The starting design was an 88-residue minibinder set against the cyanophage baseplate Pam3 plug gp18 domain-containing protein, from an unclassified Pseudomonas. The target sequence may represent one domain of that protein.

Target: MTTKTLSLPSSYSYFTFQSSLGSNAYTFSFRWLTRFSYYVVSLYDSSGTPVFQGRGLHPGMDLLSGLQLGLGRLYLVGEPATVANLGMTNVLTWEY

Starting design: QRRYLPGSDREYQIIRMYDDDGTLAMEVILPEDATDEEIDAAYSEGYREAREENPNFALTEEQVAEMARNHRRSLRRRGEAALDRDLQ

The predicted pose of the binder on its target:
């Protein structure tokens, strides 16, 4: 079992960035839902095709769960994410 | 698809920040392994471009500078977390 920590950019309520999972690049989209007080995450492959959309970002909850993509697990470790703490008291972890 | 800086084997990332209506507010381009100086320069360039391209751009220079400082802080915490994990 191998783990990799993905860098999260500076905290913002709605942003995207690219990062690799293995040899493939993906676009991550993070959007803060003020009414519900958590981020939702969407993931797009290099062609812009959605891998998943609108999954809640919560500590220990695998964003890839149930997709059967063979990519491992992708989850937040640390404190529940807020706009102020994202990437600082928590880390996005890829376990494969 | 992997993206590299011109004339380099360094991967880069593009961070796009949006208003609530989905309009692009600011874009920052930097190496995945950017130094503190490179991070600051990338956010400063992103701020300059956003001001030039978007007449309703609402972030102040100080707010963007704070985003750069938070990015640098986040990278240091990632390194610390990885080291702690290796020592357990």
């Amino acid at each position: 079992m191998t783990t990799k920590t993905l860098s999260l950019p500076s905290s913002y309520s709605y942003f995207t960035f690219q990062s690799s999972l293995g040899s493939n690049a993906y676009t991550f989209s993070f959007r803060w839902l003020t009414r519900f007080s958590y981020y939702v995450v969407s993931l797009y492959d290099s062609s812009g095709t959605p891998v998943f959309q609108g999954r809640g970002l919560h500590p220990g909850m695998d964003l890839l769960s149930g997709l059967q993509l063979g990519l491992g697990r992708l989850y937040l470790v640390g404190e529940p994410a807020t706009v102020a703490n994202l990437g600082m008291t928590n880390v996005l972890t890829w376990e494969y | 698809q992997r993206r590299y800086l011109p004339g380099s084997d360094r991967e880069y990332q593009i961070i796009r920040m949006y208003d609530d209506d989905g309009t692009l507010a600011m874009e920052v381009i930097l190496p995945e392994d950017a130094t503190d100086e490179e991070i600051d320069a990338a956010y400063s360039e992103g701020y300059r471009e956003a001001r030039e391209e978007n007449p309703n751009f609402a972030l102040t220079e100080e707010q963007v500078a704070e985003m750069a400082r938070n990015h640098r802080r986040s990278l240091r915490r990632r390194g610390e977390a990885a080291l702690d994990r290796d020592l357990q």

All structures were models, and computation rather than measurement decided whether a swap strengthened, weakened or maintained binding.

The binder's first strand paired with a target strand, with backbone hydrogen bonds running from binder Arg16 to target Thr16 and from binder Tyr18 to target Tyr14. Nearby, binder Ile15 rested on target Pro9, while binder Met17, Leu59 and Met67 gathered around target Tyr12. The binder's second helix lay across the target's Gly87–Met88 loop and reached its N-terminal strand at Thr5.

## Trial 1: M17F

The first swap, M17F, changed a first-strand methionine that lay against target Tyr12. It was predicted to be helpful, and this variant became the parent sequence. Phe17 kept the Tyr12 contact and added target Phe15, while binder Ala81 settled against target Val91. A flat, rigid ring probably filled the space between the target's aromatic residues better than a flexible chain had.

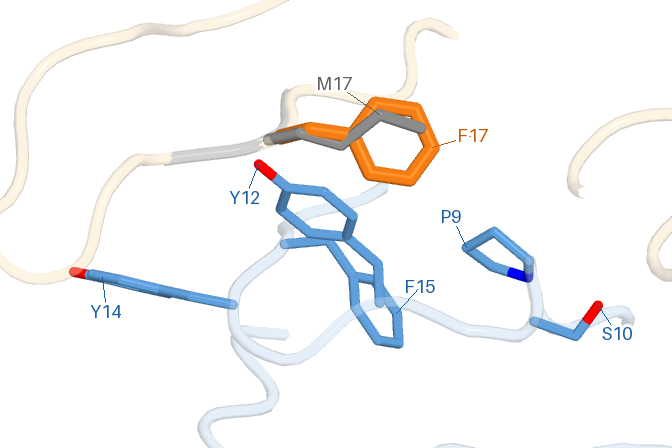
M17F is shown near target Pro9, Tyr12 and Phe15, with the old side chain gray, the new one orange and target residues blue. In every panel, a dashed line is a polar contact in that particular model; the text follows the consensus of the predictions, so the two can differ.

## Trial 2: H71M

His71, on the binder's second helix, rested on target Pro9 before the swap H71M. The change was predicted to be harmless but brought no gain, so the parent stayed. Methionine covered the same proline, suggesting that either side chain offered enough surface. New contacts from binder Tyr18 to target Tyr12 and from binder Leu75 to target Ser7 made no evident difference.

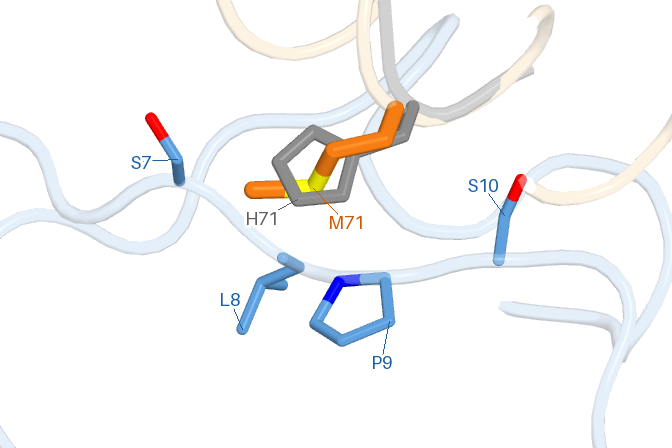
H71M is shown beside target Ser7, Leu8, Pro9 and Ser10.

## Trial 3: Y18H

Y18H replaced the binder tyrosine that paired with the backbone of target Tyr14 and packed against Tyr14 and Thr16. The prediction was a harmless swap, and the parent was retained. His18 preserved the pairing, touched target Tyr14 and Phe15, and formed hydrogen bonds with Thr16 and, through backbone, with Tyr12. These polar contacts may simply have offset the loss of the larger ring.

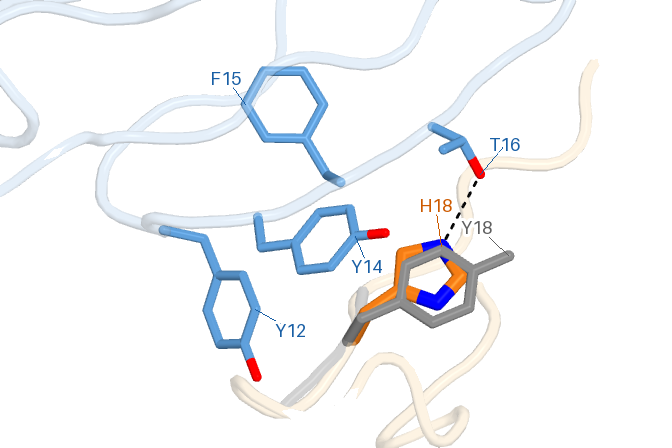
Y18H is shown with target Tyr12, Tyr14, Phe15 and Thr16.

## Trial 4: R85L

Near the end of the second helix, binder Arg85 leaned on target Thr3 in the parent. R85L was predicted to be harmless and was not adopted. Leucine made no lasting contact with the target, and binder Arg78 lost a hydrogen bond to target Ser7. Apparently neither interaction had contributed much.

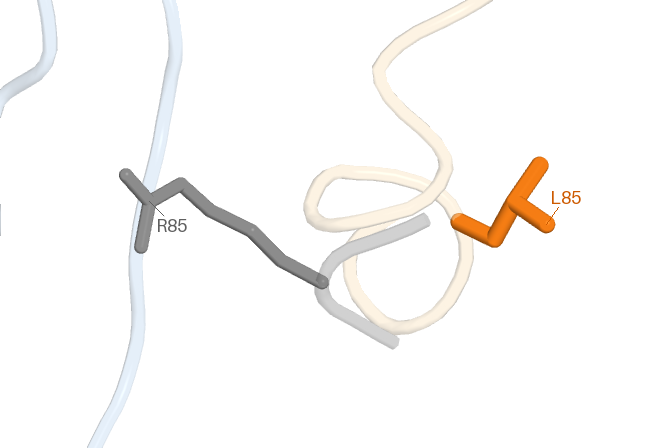
R85L is shown with the old binder overlaid on the new pose and no target residue near enough to draw.

## Trial 5: R85Q

R85Q put glutamine in place of the same arginine beside target Thr3. This too came out as harmless in the prediction, leaving the parent unchanged. Gln85 hydrogen-bonded to Thr3, yet fared like the leucine. At the rim of an interface, such a bond may only replace one made with water.

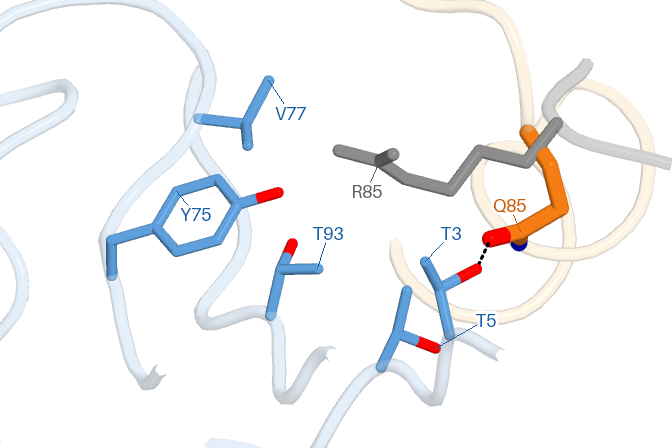
R85Q is shown near target Thr3, Thr5, Tyr75, Val77 and Thr93.

## Trial 6: Y43Q

Tyr43, on the binder's first helix, only grazed target Pro9. Its swap, Y43Q, was predicted to be very harmful and was discarded. The variant could not be placed on the target with confidence. So slight a contact does not explain the loss; the ring may instead have supported the binder's own fold.

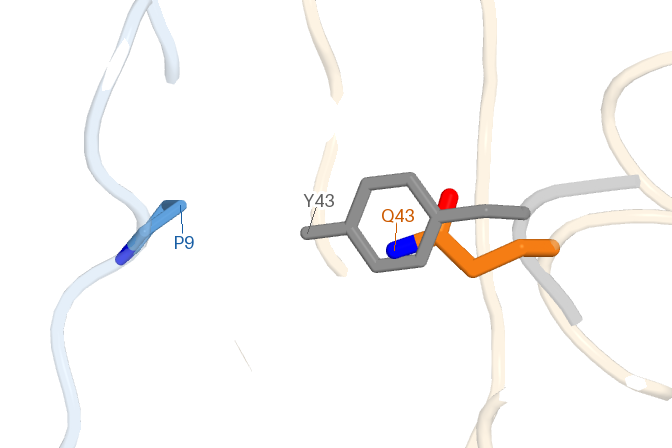
Y43Q is shown with target Pro9.

## Trial 7: M67L

The swap M67L altered a second-helix residue that packed against target Tyr12. Predicted binding held steady, making the swap harmless, and the parent remained. Leucine met the same ring, and binder Arg77 picked up target Val91. Either medium-sized hydrophobic side chain seemed adequate on this side of Tyr12.

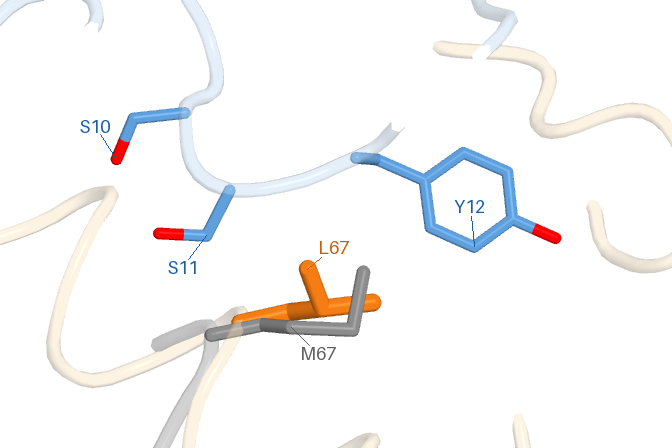
M67L is shown beside target Ser10, Ser11 and Tyr12.

## Trial 8: A25V

Ala25, on the binder's second strand, had no consistent target contact before A25V enlarged it. The swap was predicted to be harmless and was not kept. Valine just brushed target Tyr12, probably too lightly to matter. Elsewhere, binder Arg77 reached target Val91 and binder Arg78 lost its bond to target Ser7.

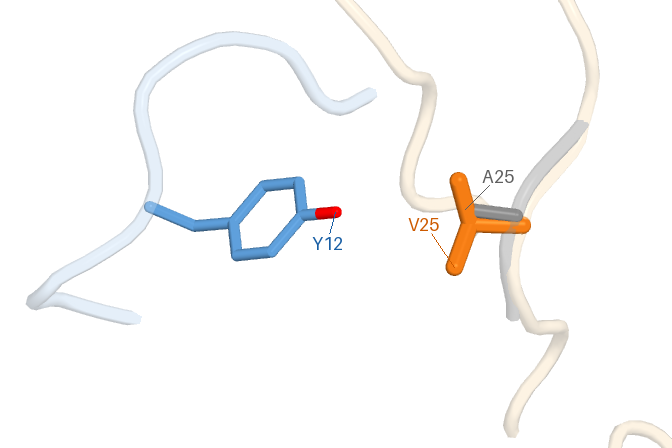
A25V is shown with target Tyr12.

## Trial 9: Y18H/A82Q

Y18H/A82Q combined two swaps. Binder Tyr18 sat against target Tyr14 and Thr16, while Ala82, on the second helix, had no stable contact. Together they were predicted to be helpful, and both entered the parent sequence.

His18 repeated its contacts from trial 3. Gln82 hydrogen-bonded to the backbone of target Thr3 and Thr5 and to the Thr5 side chain, while binder Arg78 traded its Ser7 bond for a backbone bond with Thr5. Since Y18H alone had changed little, the gain probably came from glutamine, whose amide can both donate and accept hydrogen bonds along a strand edge. A82Q was never tried alone, however, so it may have needed the histidine.

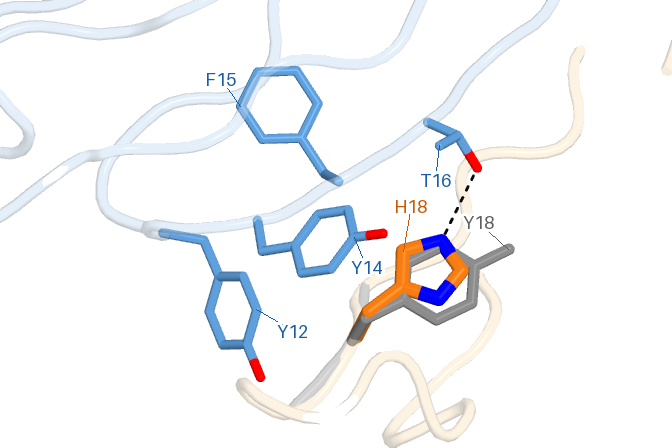
Y18H, one of the paired swaps, is shown with target Tyr12, Tyr14, Phe15 and Thr16.

## Trial 10: R78M

Binder Arg78, on the second helix, lay along target Thr5, Leu6 and Ser7 and hydrogen-bonded with Thr5. Replacing it through R78M was harmless by prediction, and arginine stayed. Methionine lost the side-chain bond to the Thr5 backbone but kept the other bond and all the packing. A long side chain seemed to matter more here than a charge.

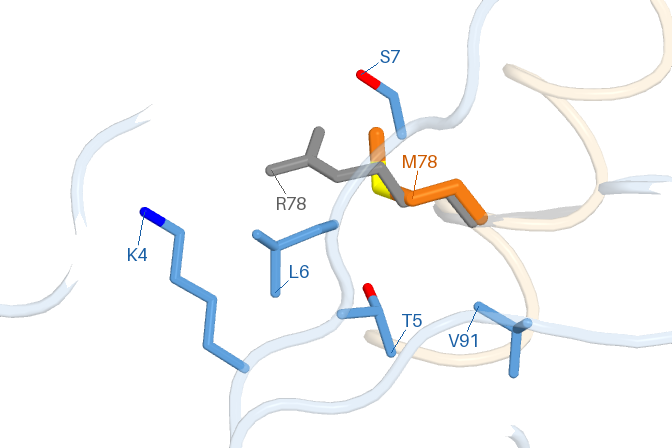
R78M is shown along target Lys4, Thr5, Leu6 and Ser7, with Val91 nearby.

## Trial 11: F17L

F17L exchanged the binder ring that now touched target Pro9, Tyr12 and Phe15. The swap was predicted to be harmful, so phenylalanine remained. Leucine reached only Tyr12, as the original methionine had, suggesting that it underfilled the site. Binder Gln82 also lost its bonds to the target backbone, although binder Arg78 regained its bond to target Ser7.

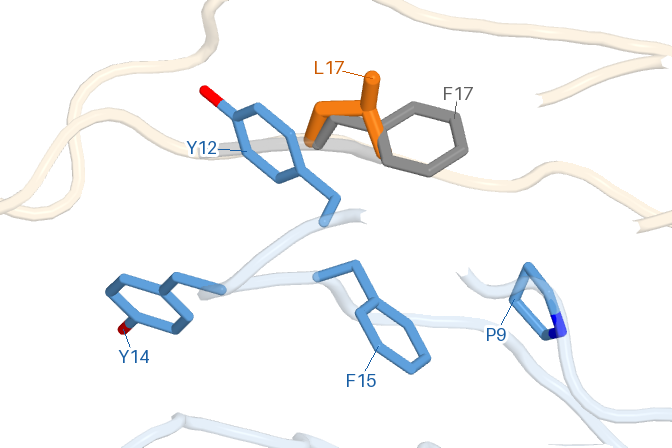
F17L is shown among target Pro9, Tyr12, Tyr14 and Phe15.

## Trial 12: A25L

In the current parent, binder Ala25 made glancing contact with target Tyr12. A25L lengthened it, an edit predicted to be harmful and therefore dropped. Leucine did pack against Tyr12, but binder Phe17 shifted from target Pro9 to Ser10, and binder His18 lost its bond with Tyr12. The bond from binder Arg78 to target Ser7 returned. Valine had been tolerated in the earlier parent, so leucine's longer reach probably crowded the loop.

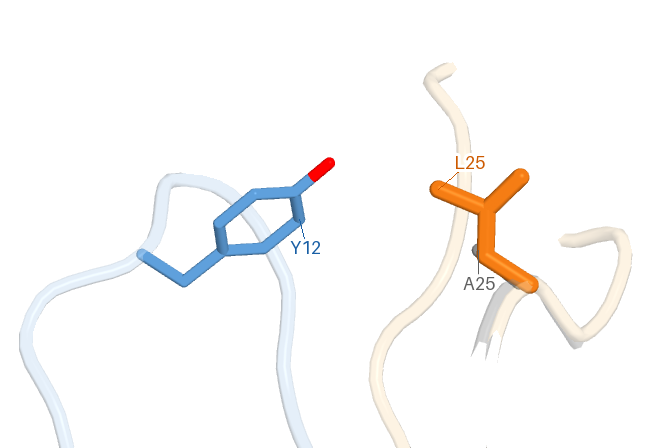
A25L is shown with target Tyr12.

## Trial 13: F17V/E32F

F17V/E32F changed both the binder ring seated among target Pro9, Tyr12 and Phe15 and a loop glutamate that scarcely reached target Gln18. The pair was predicted to be severely harmful and was rejected. No reliable binding pose emerged. A small valine at position 17 was a plausible cause, given the leucine result, but neither swap was tested separately.

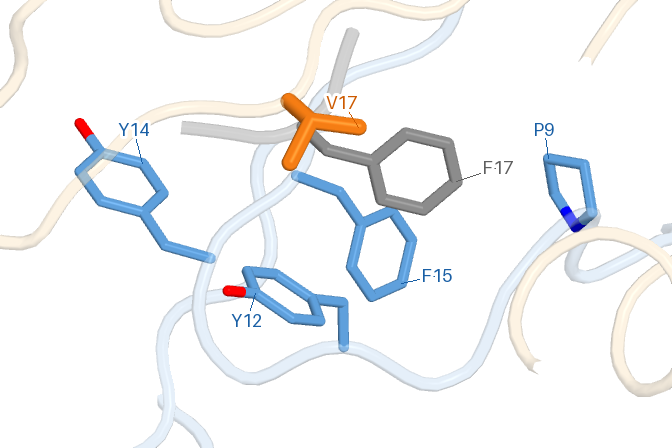
F17V, one of the paired swaps, is shown with target Pro9, Tyr12, Tyr14 and Phe15.

## Trial 14: R77M

R77M removed the charge from a second-helix residue lying over target Gly87 and Met88. With the swap predicted to be harmless, the parent stood. Methionine kept the Met88 contact and gave up Gly87, which suggested that arginine's charged tip was dispensable.

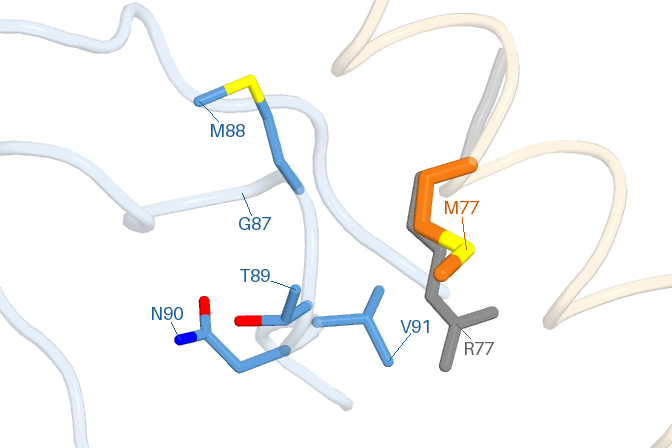
R77M is shown beside the target stretch from Gly87 to Val91.

## Trial 15: R16N

Binder Arg16 paired backbone to backbone with target Thr16 in the first strand. The shorter side chain of R16N was predicted to be harmless, though it was not carried forward. Asparagine kept the pairing, presumably because that bond involves only main-chain atoms.

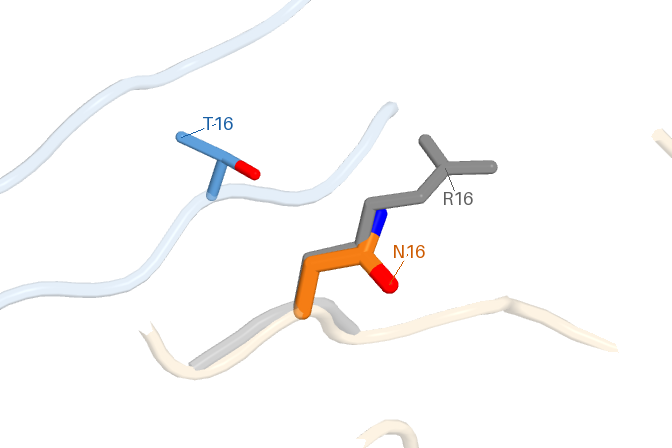
R16N is shown opposite target Thr16.

## Trial 16: R77K

R77K kept the positive charge of the binder arginine resting on target Gly87 and Met88. It was predicted to be helpful and joined the parent sequence. Lysine retained both contacts and extended them to target Thr89 and Val91. Its slender chain may have followed this surface better than arginine's broad tip or the shorter methionine. Val91 alone was unlikely to explain the gain, since arginine had reached it in trials 7 and 8 without benefit.

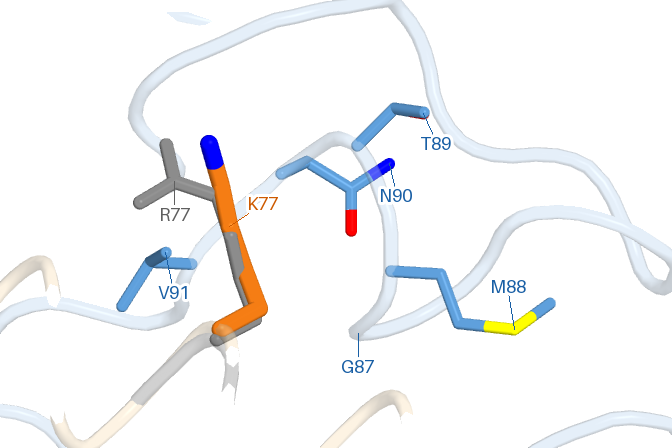
R77K is shown with target Gly87, Met88, Thr89, Asn90 and Val91.

## Trial 17: F17W

F17W enlarged the binder ring that packed among target Pro9, Tyr12 and Phe15. The predicted effect was strongly harmful, and the parent was kept. Tryptophan still touched Tyr12 and Phe15 and hydrogen-bonded to the target Ser10 backbone, but it left Pro9. Binder His18 lost its Tyr12 bond and its packing on target Thr16, and binder Met67 lost Tyr12, while binder Ile15 gained target Phe17. The double ring was probably too large and displaced its neighbors.

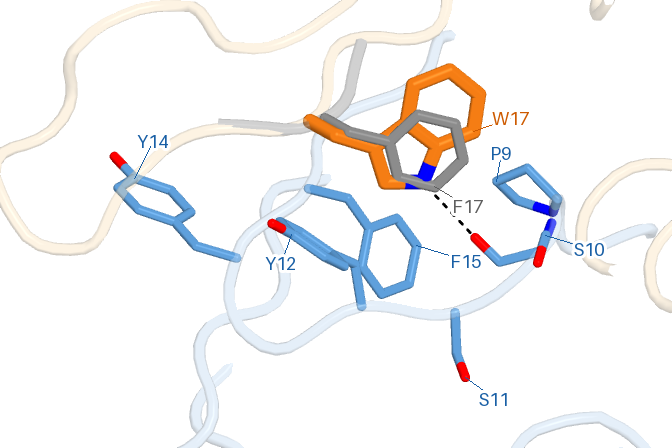
F17W is shown with the target's Pro9–Tyr12 loop, Tyr14 and Phe15.

## The resulting design and its target

The best design overall carried M17F/Y18H/R77K/A82Q. It was predicted to bind far better than the starting design, with a confidently modelled interface.

Final design: QRRYLPGSDREYQIIRFHDDDGTLAMEVILPEDATDEEIDAAYSEGYREAREENPNFALTEEQVAEMARNHRRSLRKRGEAQLDRDLQ

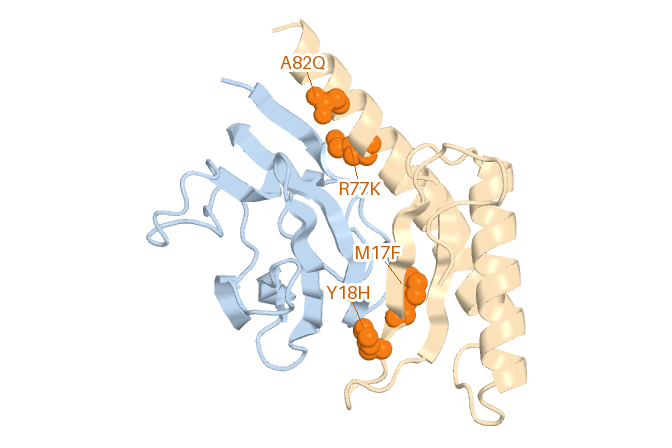
The final complex is shown with the target pale blue, the binder pale orange and the side chains that differ from the start as orange spheres.

The predictions favored a binder that paired its first strand with target Tyr14 and Thr16 and packed closely around target Pro9, Tyr12 and Phe15. Binder position 17 did best with phenylalanine, as methionine and leucine seemed to fill the site poorly and tryptophan to overfill it. Position 18 accepted tyrosine or histidine, position 16 arginine or asparagine, and position 67 methionine or leucine.

Along the second helix, the models favored lysine at binder position 77, lying across target Gly87, Met88, Thr89 and Val91. They also favored glutamine at 82, alongside His18, to hydrogen-bond with target Thr3 and Thr5. A long side chain, charged or not, served at 78, while positions 71 and 85 tolerated the swaps tried.

The predictions argued against resizing binder Phe17, placing a residue as large as leucine at 25, or trading Tyr43 for glutamine. Added contacts were not favored when they came at the cost of the existing fit around target Pro9 and Tyr12.